Researcher: The target is the protein TusC. Where does the minibinder sit on it?

Modeller: On a site where a helical surface lies beside an exposed strand edge. The effects I describe come from structure prediction, and real binding may differ.

Researcher: The target sequence is MKRIAFVFSTVPHGTAAGREGLDALLATSALTDELAVFFIADGVFQLLPGQKPDAVLARDYIATFKLLDLYDIEQCWVCAASLRERGLDPQTPFVVEATPLEADALRRELANYDVILRF

The starting binder is SKLKKAIKELFKRQGFDDEEIQQKILDIAEQDADDMFKNIKKLASEYGDPKFQALLRYIYILLVIYIAMMSDGGSIEIDVSDIDILNQ

The two are predicted to dock like this:
Amino acid sequence: MKRIAFVFSTVPHGTAAGREGLDALLATSALTDELAVFFIADGVFQLLPGQKPDAVLARDYIATFKLLDLYDIEQCWVCAASLRERGLDPQTPFVVEATPLEADALRRELANYDVILRF
Amino acid sequence: SKLKKAIKELFKRQGFDDEEIQQKILDIAEQDADDMFKNIKKLASEYGDPKFQALLRYIYILLVIYIAMMSDGGSIEIDVSDIDILNQ
């Protein structure tokens, strides 16, 4: 059975990539339960509450990450190194529960997945 | 089917409610992979509405995921920024 990783790596504003990834993730949960979410690089900013909307398409999508619990998407990781490089505390109250992983642990976890989608 | 359920979730997420177009897309989901991608691209070329173009991009991404799940190959990595329906 194929396992799918959704990797969010870009900022929440200025592109549609984060919204595309979230909507694809929620739709894919109808296809399989074998999926997980990774926040790396600038994608860690997508976990922060209170993001300022700069376009109509962007304004609702950060709150929509809270839907992960409703869709039973429980495997959610964030790169601890990426948080530190951006001055963010891993104990920051994110919009969803995301487990911080160091770079080697994150690479090991990603290696468990057959399909990796980057947004 | 599970693919149809996933497509219906995208209709809901995008707030797309044109039932005739929804049914066309759902009928495409019954086809084999080559025809699915061909006919989604055809729909994209026939309709210039930006809201519909955005929907078709999400459908295309979902179809790419679905085909990757069904493939016999090993691991695959897809940068979604590389996907452009109209230039495929």

How do they meet?

Modeller: The binder's first and fourth helices cover a target surface running from acidic Glu20 and Asp23 to nonpolar Ala27 and Leu31. A binder strand pairs with the target's backbone from Asp114 to Arg118.

Researcher: On that binder strand, take Ile76 to Asp with Asp79 to Tyr. Ile76 packs against target Val115, and Asp79 forms a salt bridge with target Arg118.

Modeller: The mutant ranks worse. Asp76 keeps the backbone hydrogen bonds but loses Val115, while Tyr79 rests against Arg118 without pairing charges. Either change could be responsible, and the start remains the working design.

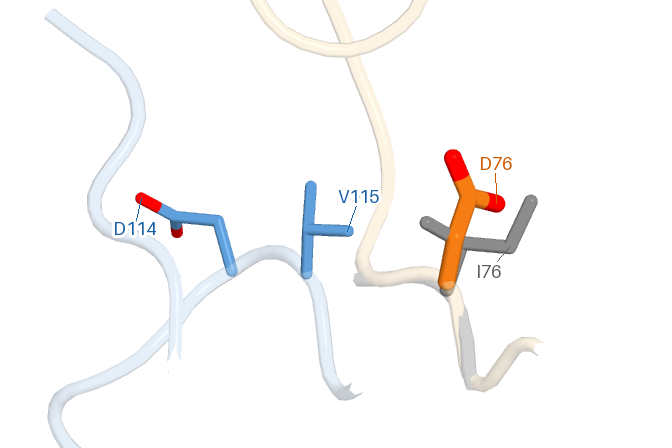
Ile76 to Asp near target Asp114 and Val115, with the old side chain gray, the new one orange and target residues blue. Only one of the repeated predictions is pictured each time, with dashes for its possible hydrogen bonds; the discussion ignores those that don't recur across predictions.

Researcher: What about Glu77 to Trp, again with Asp79 to Tyr? Glu77 lies against target Ile116 and also bridges to Arg118.

Modeller: That is a predicted loss. Trp77 touches Ile116 and Tyr79 touches Arg118, but both salt bridges disappear. Aromatic packing seems a poor substitute for negative charge beside this arginine.

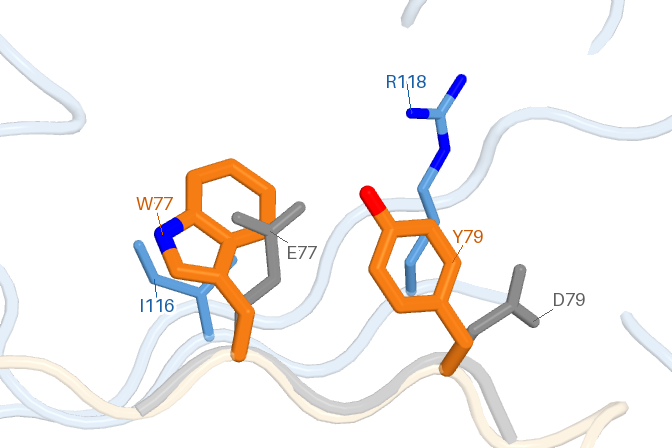
Glu77 to Trp and Asp79 to Tyr, with target Ile116 and Arg118.

Researcher: In the helices, consider Ala6 to Lys with Arg57 to Phe. Ala6 touches target Leu31, and Arg57 pairs with target Glu20.

Modeller: The calculation strongly disfavors this, and yields no reliable binding arrangement. Lysine may crowd a nonpolar spot, and phenylalanine cannot form a salt bridge, but their effects cannot be separated.

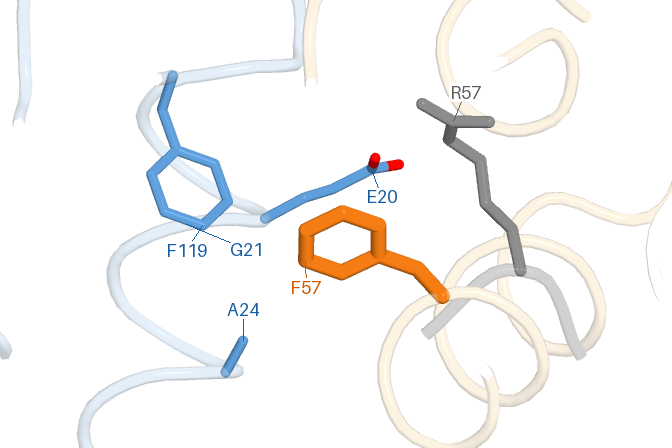
Arg57 to Phe, with target Glu20, Gly21, Ala24 and Phe119.

Researcher: And Ala6 to Gly with Val80 to Ala? Val80, just past the binder strand, touches target Phe119 and hydrogen-bonds to the Arg118 backbone.

Modeller: A predicted gain, so both mutations enter the working design. Ala80 keeps those contacts, Gly6 only grazes target Ala27 and Ala30, and binder Leu62 now reaches Leu31. Smaller side chains may let the helices settle differently, though neither mutation can be credited alone.

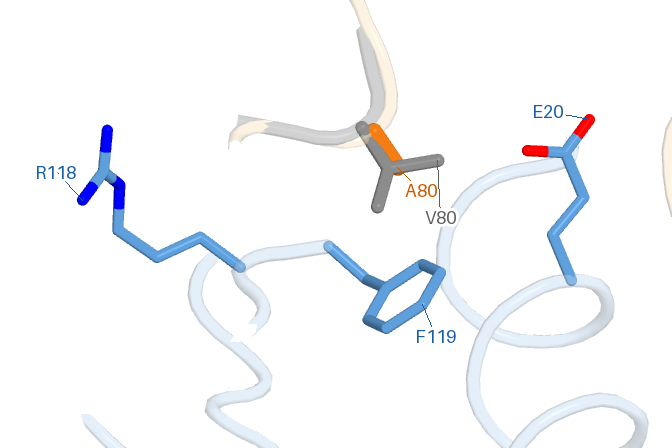
Val80 to Ala, with target Glu20, Arg118 and Phe119.

Researcher: Next is Gln14 to Phe with Glu77 to Asp. Gln14 hydrogen-bonds to target Asp23, while Glu77 contacts Ile116 and Arg118.

Modeller: The predicted effect is negative. Phe14 hardly reaches Asp23, and the shorter Asp77 keeps the salt bridge but no longer packs along Arg118. Either loss might matter.

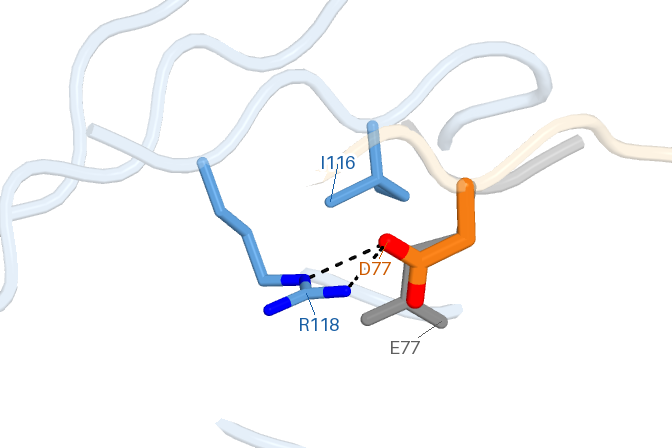
Glu77 to Asp beside target Ile116 and Arg118.

Researcher: How does Arg13 to Ser with Ala68 to Val fare? Arg13 bridges to target Asp23 and lies against Leu26; Ala68, in the fourth helix, touches target Val115.

Modeller: It is predicted to be harmful. Val68 still meets Val115, but serine is too short and uncharged to replace arginine, and just brushes target Arg19 and Asp23. Binder Ser71 also loses a backbone hydrogen bond to target Lys2. The missing salt bridge is a plausible cause.

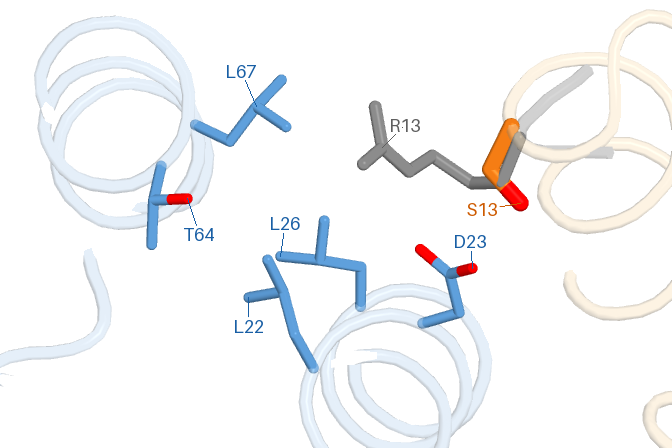
Arg13 to Ser, with target Leu22, Asp23, Leu26, Thr64 and Leu67.

Researcher: Now Glu9 to Ile alone. In the first helix, Glu9 touches target Ala27 and Tyr71, hydrogen-bonding to the tyrosine.

Modeller: This ranks better and is carried forward. Ile9 gives up the hydrogen bond, keeps both neighbors and adds target Leu26. That largely nonpolar patch probably suits a hydrocarbon side chain more than a carboxylate, which is costly to shield from water.

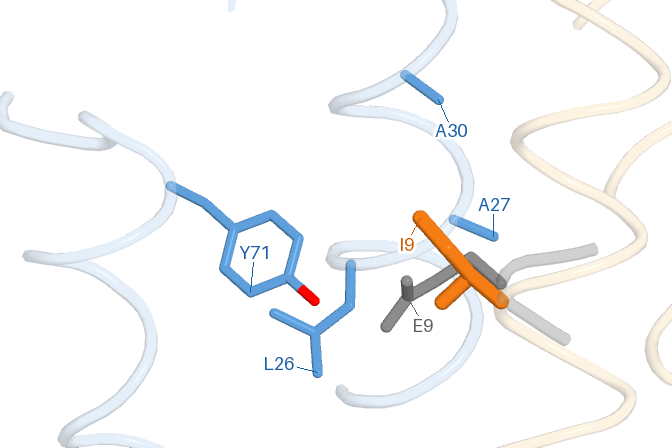
Glu9 to Ile, with target Leu26, Ala27, Ala30 and Tyr71.

Researcher: Take Ile65 to Tyr with Asp79 to Glu. From the fourth helix, Ile65 packs against target Phe6 and Leu117. Asp79 by now has only a marginal contact with Arg118.

Modeller: The predicted loss is large, with no dependable placement of the binder. I suspect the bulky tyrosine and its hydroxyl fit badly among those hydrophobic residues, but Glu79 may contribute.

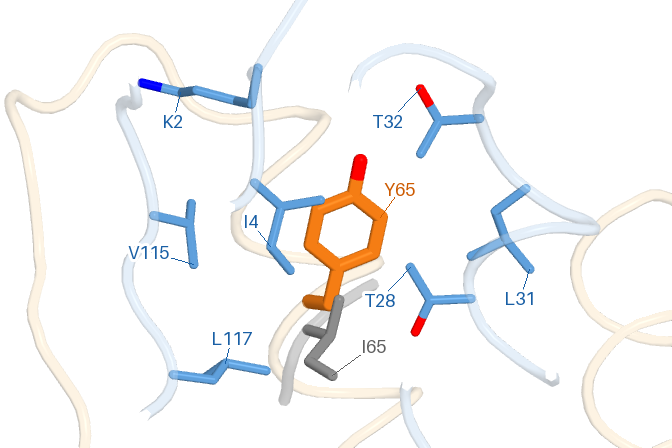
Ile65 to Tyr, with target residues including Ile4, Leu31, Val115 and Leu117.

Researcher: What does Gln14 to Phe do by itself? The glutamine still hydrogen-bonds to target Asp23.

Modeller: It ranks about the same, and Gln14 stays. The ring scarcely touches Asp23, so that hydrogen bond looks dispensable. This points to Asp77 in the earlier pair, although the working design has changed since, and here Glu77 also loses its packing on Arg118 without evident cost.

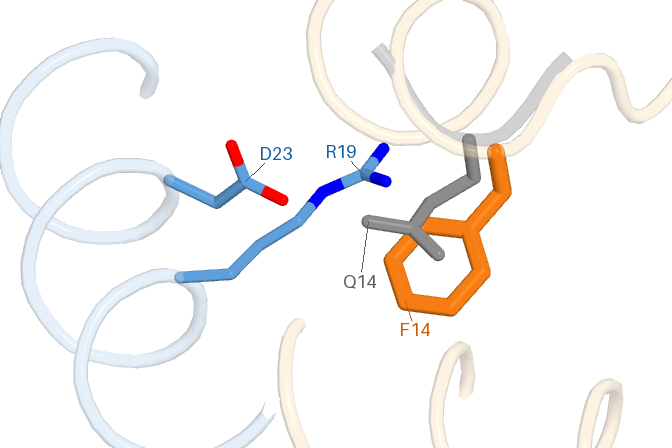
Gln14 to Phe near target Arg19 and Asp23.

Researcher: And Ile76 to Ala? The isoleucine touches target Val115, and its backbone pairs with Asp114 and Ile116.

Modeller: That is predicted to be harmless, but is not adopted. The backbone pairing survives without the Val115 contact, so the large side chain appears optional. The earlier Asp76 mutant may instead have suffered from placing a charge near target Asp114, or from its Tyr79.

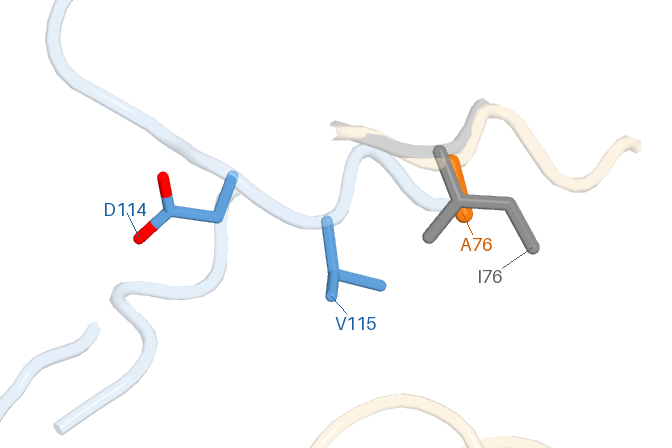
Ile76 to Ala beside target Asp114 and Val115.

Researcher: Consider Gln14 to Lys with Ile78 to Leu. Gln14 bonds to target Asp23; Ile78 packs against Leu117 and pairs with the backbone of Ile116 and Arg118.

Modeller: The calculation disfavors it. Yet Lys14 gains a salt bridge to Asp23 and Leu78 keeps the same partners, so the contacts do not explain the result.

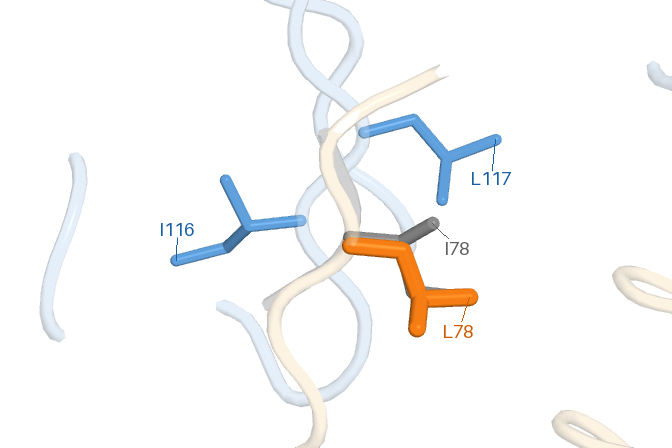
Ile78 to Leu, with target Ile116 and Leu117.

Researcher: What about Arg57 to Asn with Tyr66 to Arg, both in the fourth helix? Arg57 bridges to target Glu20, and Tyr66 rests on Leu31.

Modeller: It ranks worse. Asn57 makes no lasting target contact, and Arg66 still touches Leu31 but brings a charge to a hydrophobic spot. Both mutants lacking Arg57 lose ground, which suggests its salt bridge matters, though each has another mutation.

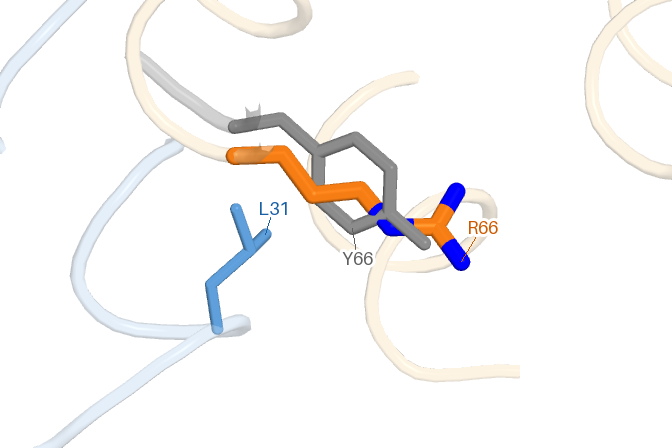
Tyr66 to Arg beside target Leu31.

Researcher: Then Ile65 to Val with Tyr66 to His? The old residues cover target Phe6, Leu117 and Leu31.

Modeller: The predicted effect is negative. Val65 keeps Leu117 and meets target Ile4 in place of Phe6, while His66 almost loses Leu31. The smaller pair probably covers this hydrophobic surface less well.

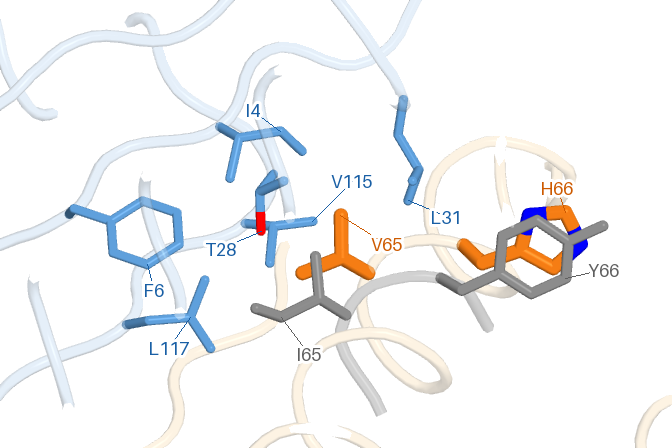
Ile65 to Val and Tyr66 to His, with target residues including Ile4, Phe6, Leu31 and Leu117.

Researcher: How about Ala68 to Leu, where alanine touches target Val115?

Modeller: The ranking is essentially unchanged, so Ala68 stays. Leucine also touches Val115, while binder Ile78 loses its packing on Leu117. There seems to be room here but no reward, making Ser13 the likelier problem in the earlier mutant with Val68.

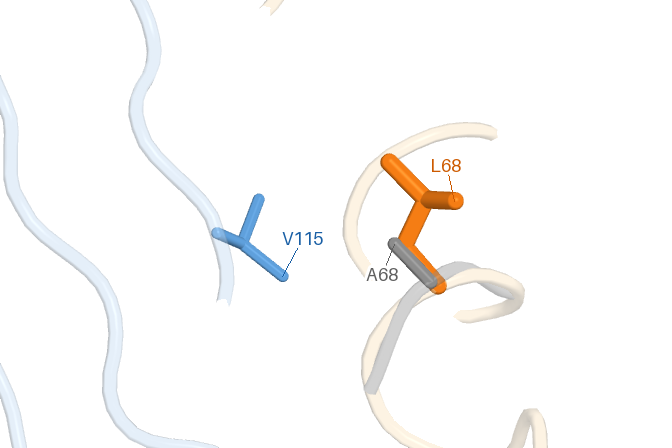
Ala68 to Leu beside target Val115.

Researcher: And Ile65 to His alone, replacing the side chain against target Phe6 and Leu117?

Modeller: It ranks far worse, and the binder has no trustworthy predicted position. This isolates position 65 as sensitive. A polar ring probably suits this hydrophobic surface poorly, which also fits the tyrosine result.

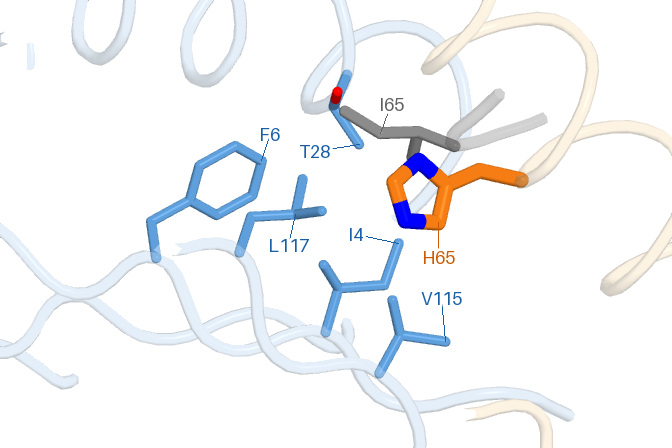
Ile65 to His, with target Ile4, Phe6, Thr28, Val115 and Leu117.

Researcher: Take Tyr58 to Arg with Tyr66 to Phe. Tyr58, in the fourth helix, lies against target Glu20 and Asp23, and Tyr66 against Leu31.

Modeller: The pair is favored by the calculation and joins the working design. Arg58 keeps both neighbors and adds a salt bridge to Asp23, despite the like charge of target Arg19 nearby. Phe66 stays on Leu31 without the hydroxyl. Binder Ile61 and Leu62 gain contacts with target Phe119 and Thr28 respectively, while Gln14 loses its hydrogen bond. Better charge matching, a less polar ring or both could explain the gain.

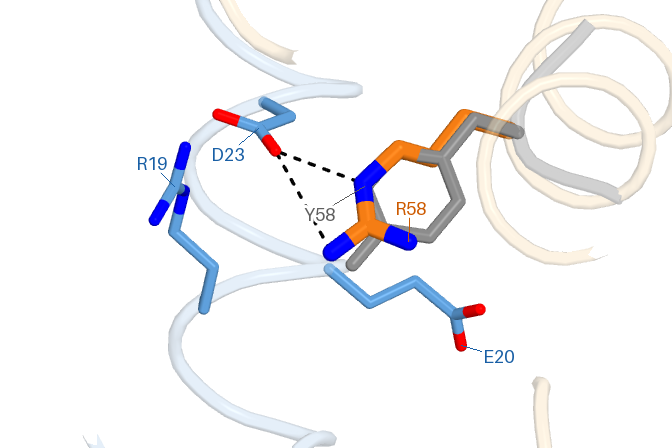
Tyr58 to Arg, with target Arg19, Glu20 and Asp23.

Researcher: Which design comes out best overall?

Modeller: That one, which ranks far better than the start and has a confidently predicted interface. It carries Ala6 to Gly, Glu9 to Ile, Tyr58 to Arg, Tyr66 to Phe and Val80 to Ala.

Its sequence is SKLKKGIKILFKRQGFDDEEIQQKILDIAEQDADDMFKNIKKLASEYGDPKFQALLRRIYILLVIFIAMMSDGGSIEIDASDIDILNQ

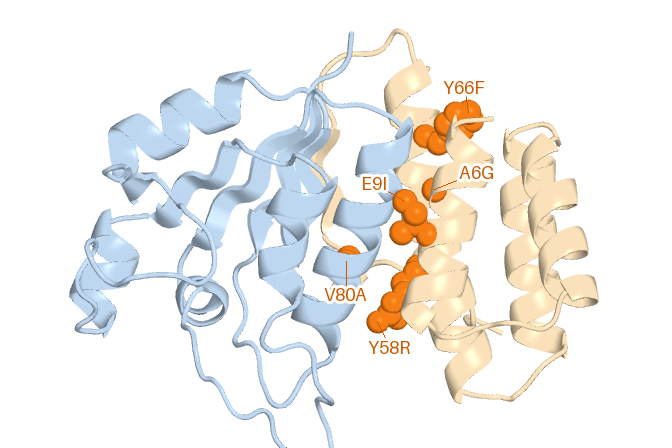
The final complex, with the target pale blue, the binder pale orange and side chains that differ from the start as orange spheres.

Researcher: What does this target want from a binder?

Modeller: The predictions favor a hydrophobic center: binder Ile65 against target Phe6 and Leu117, Ile9 against Leu26 and Ala27, and Leu62, Phe66 and Met69 around Leu31. Beside it, they favor long positive side chains at binder positions 13, 57 and 58, facing target Glu20 and Asp23. The binder strand keeps its backbone pairing, with Ile78 on Leu117 and acidic Glu77 and Asp79 by Arg118. Small residues suit binder positions 6 and 80, while 14, 68 and 76 tolerate some change.

The clearest thing to avoid is a polar ring at binder position 65. On evidence from paired mutations, the predictions also discourage arginine or histidine at 66, removing Arg13 or Arg57, and replacing the strand's acids with aromatics.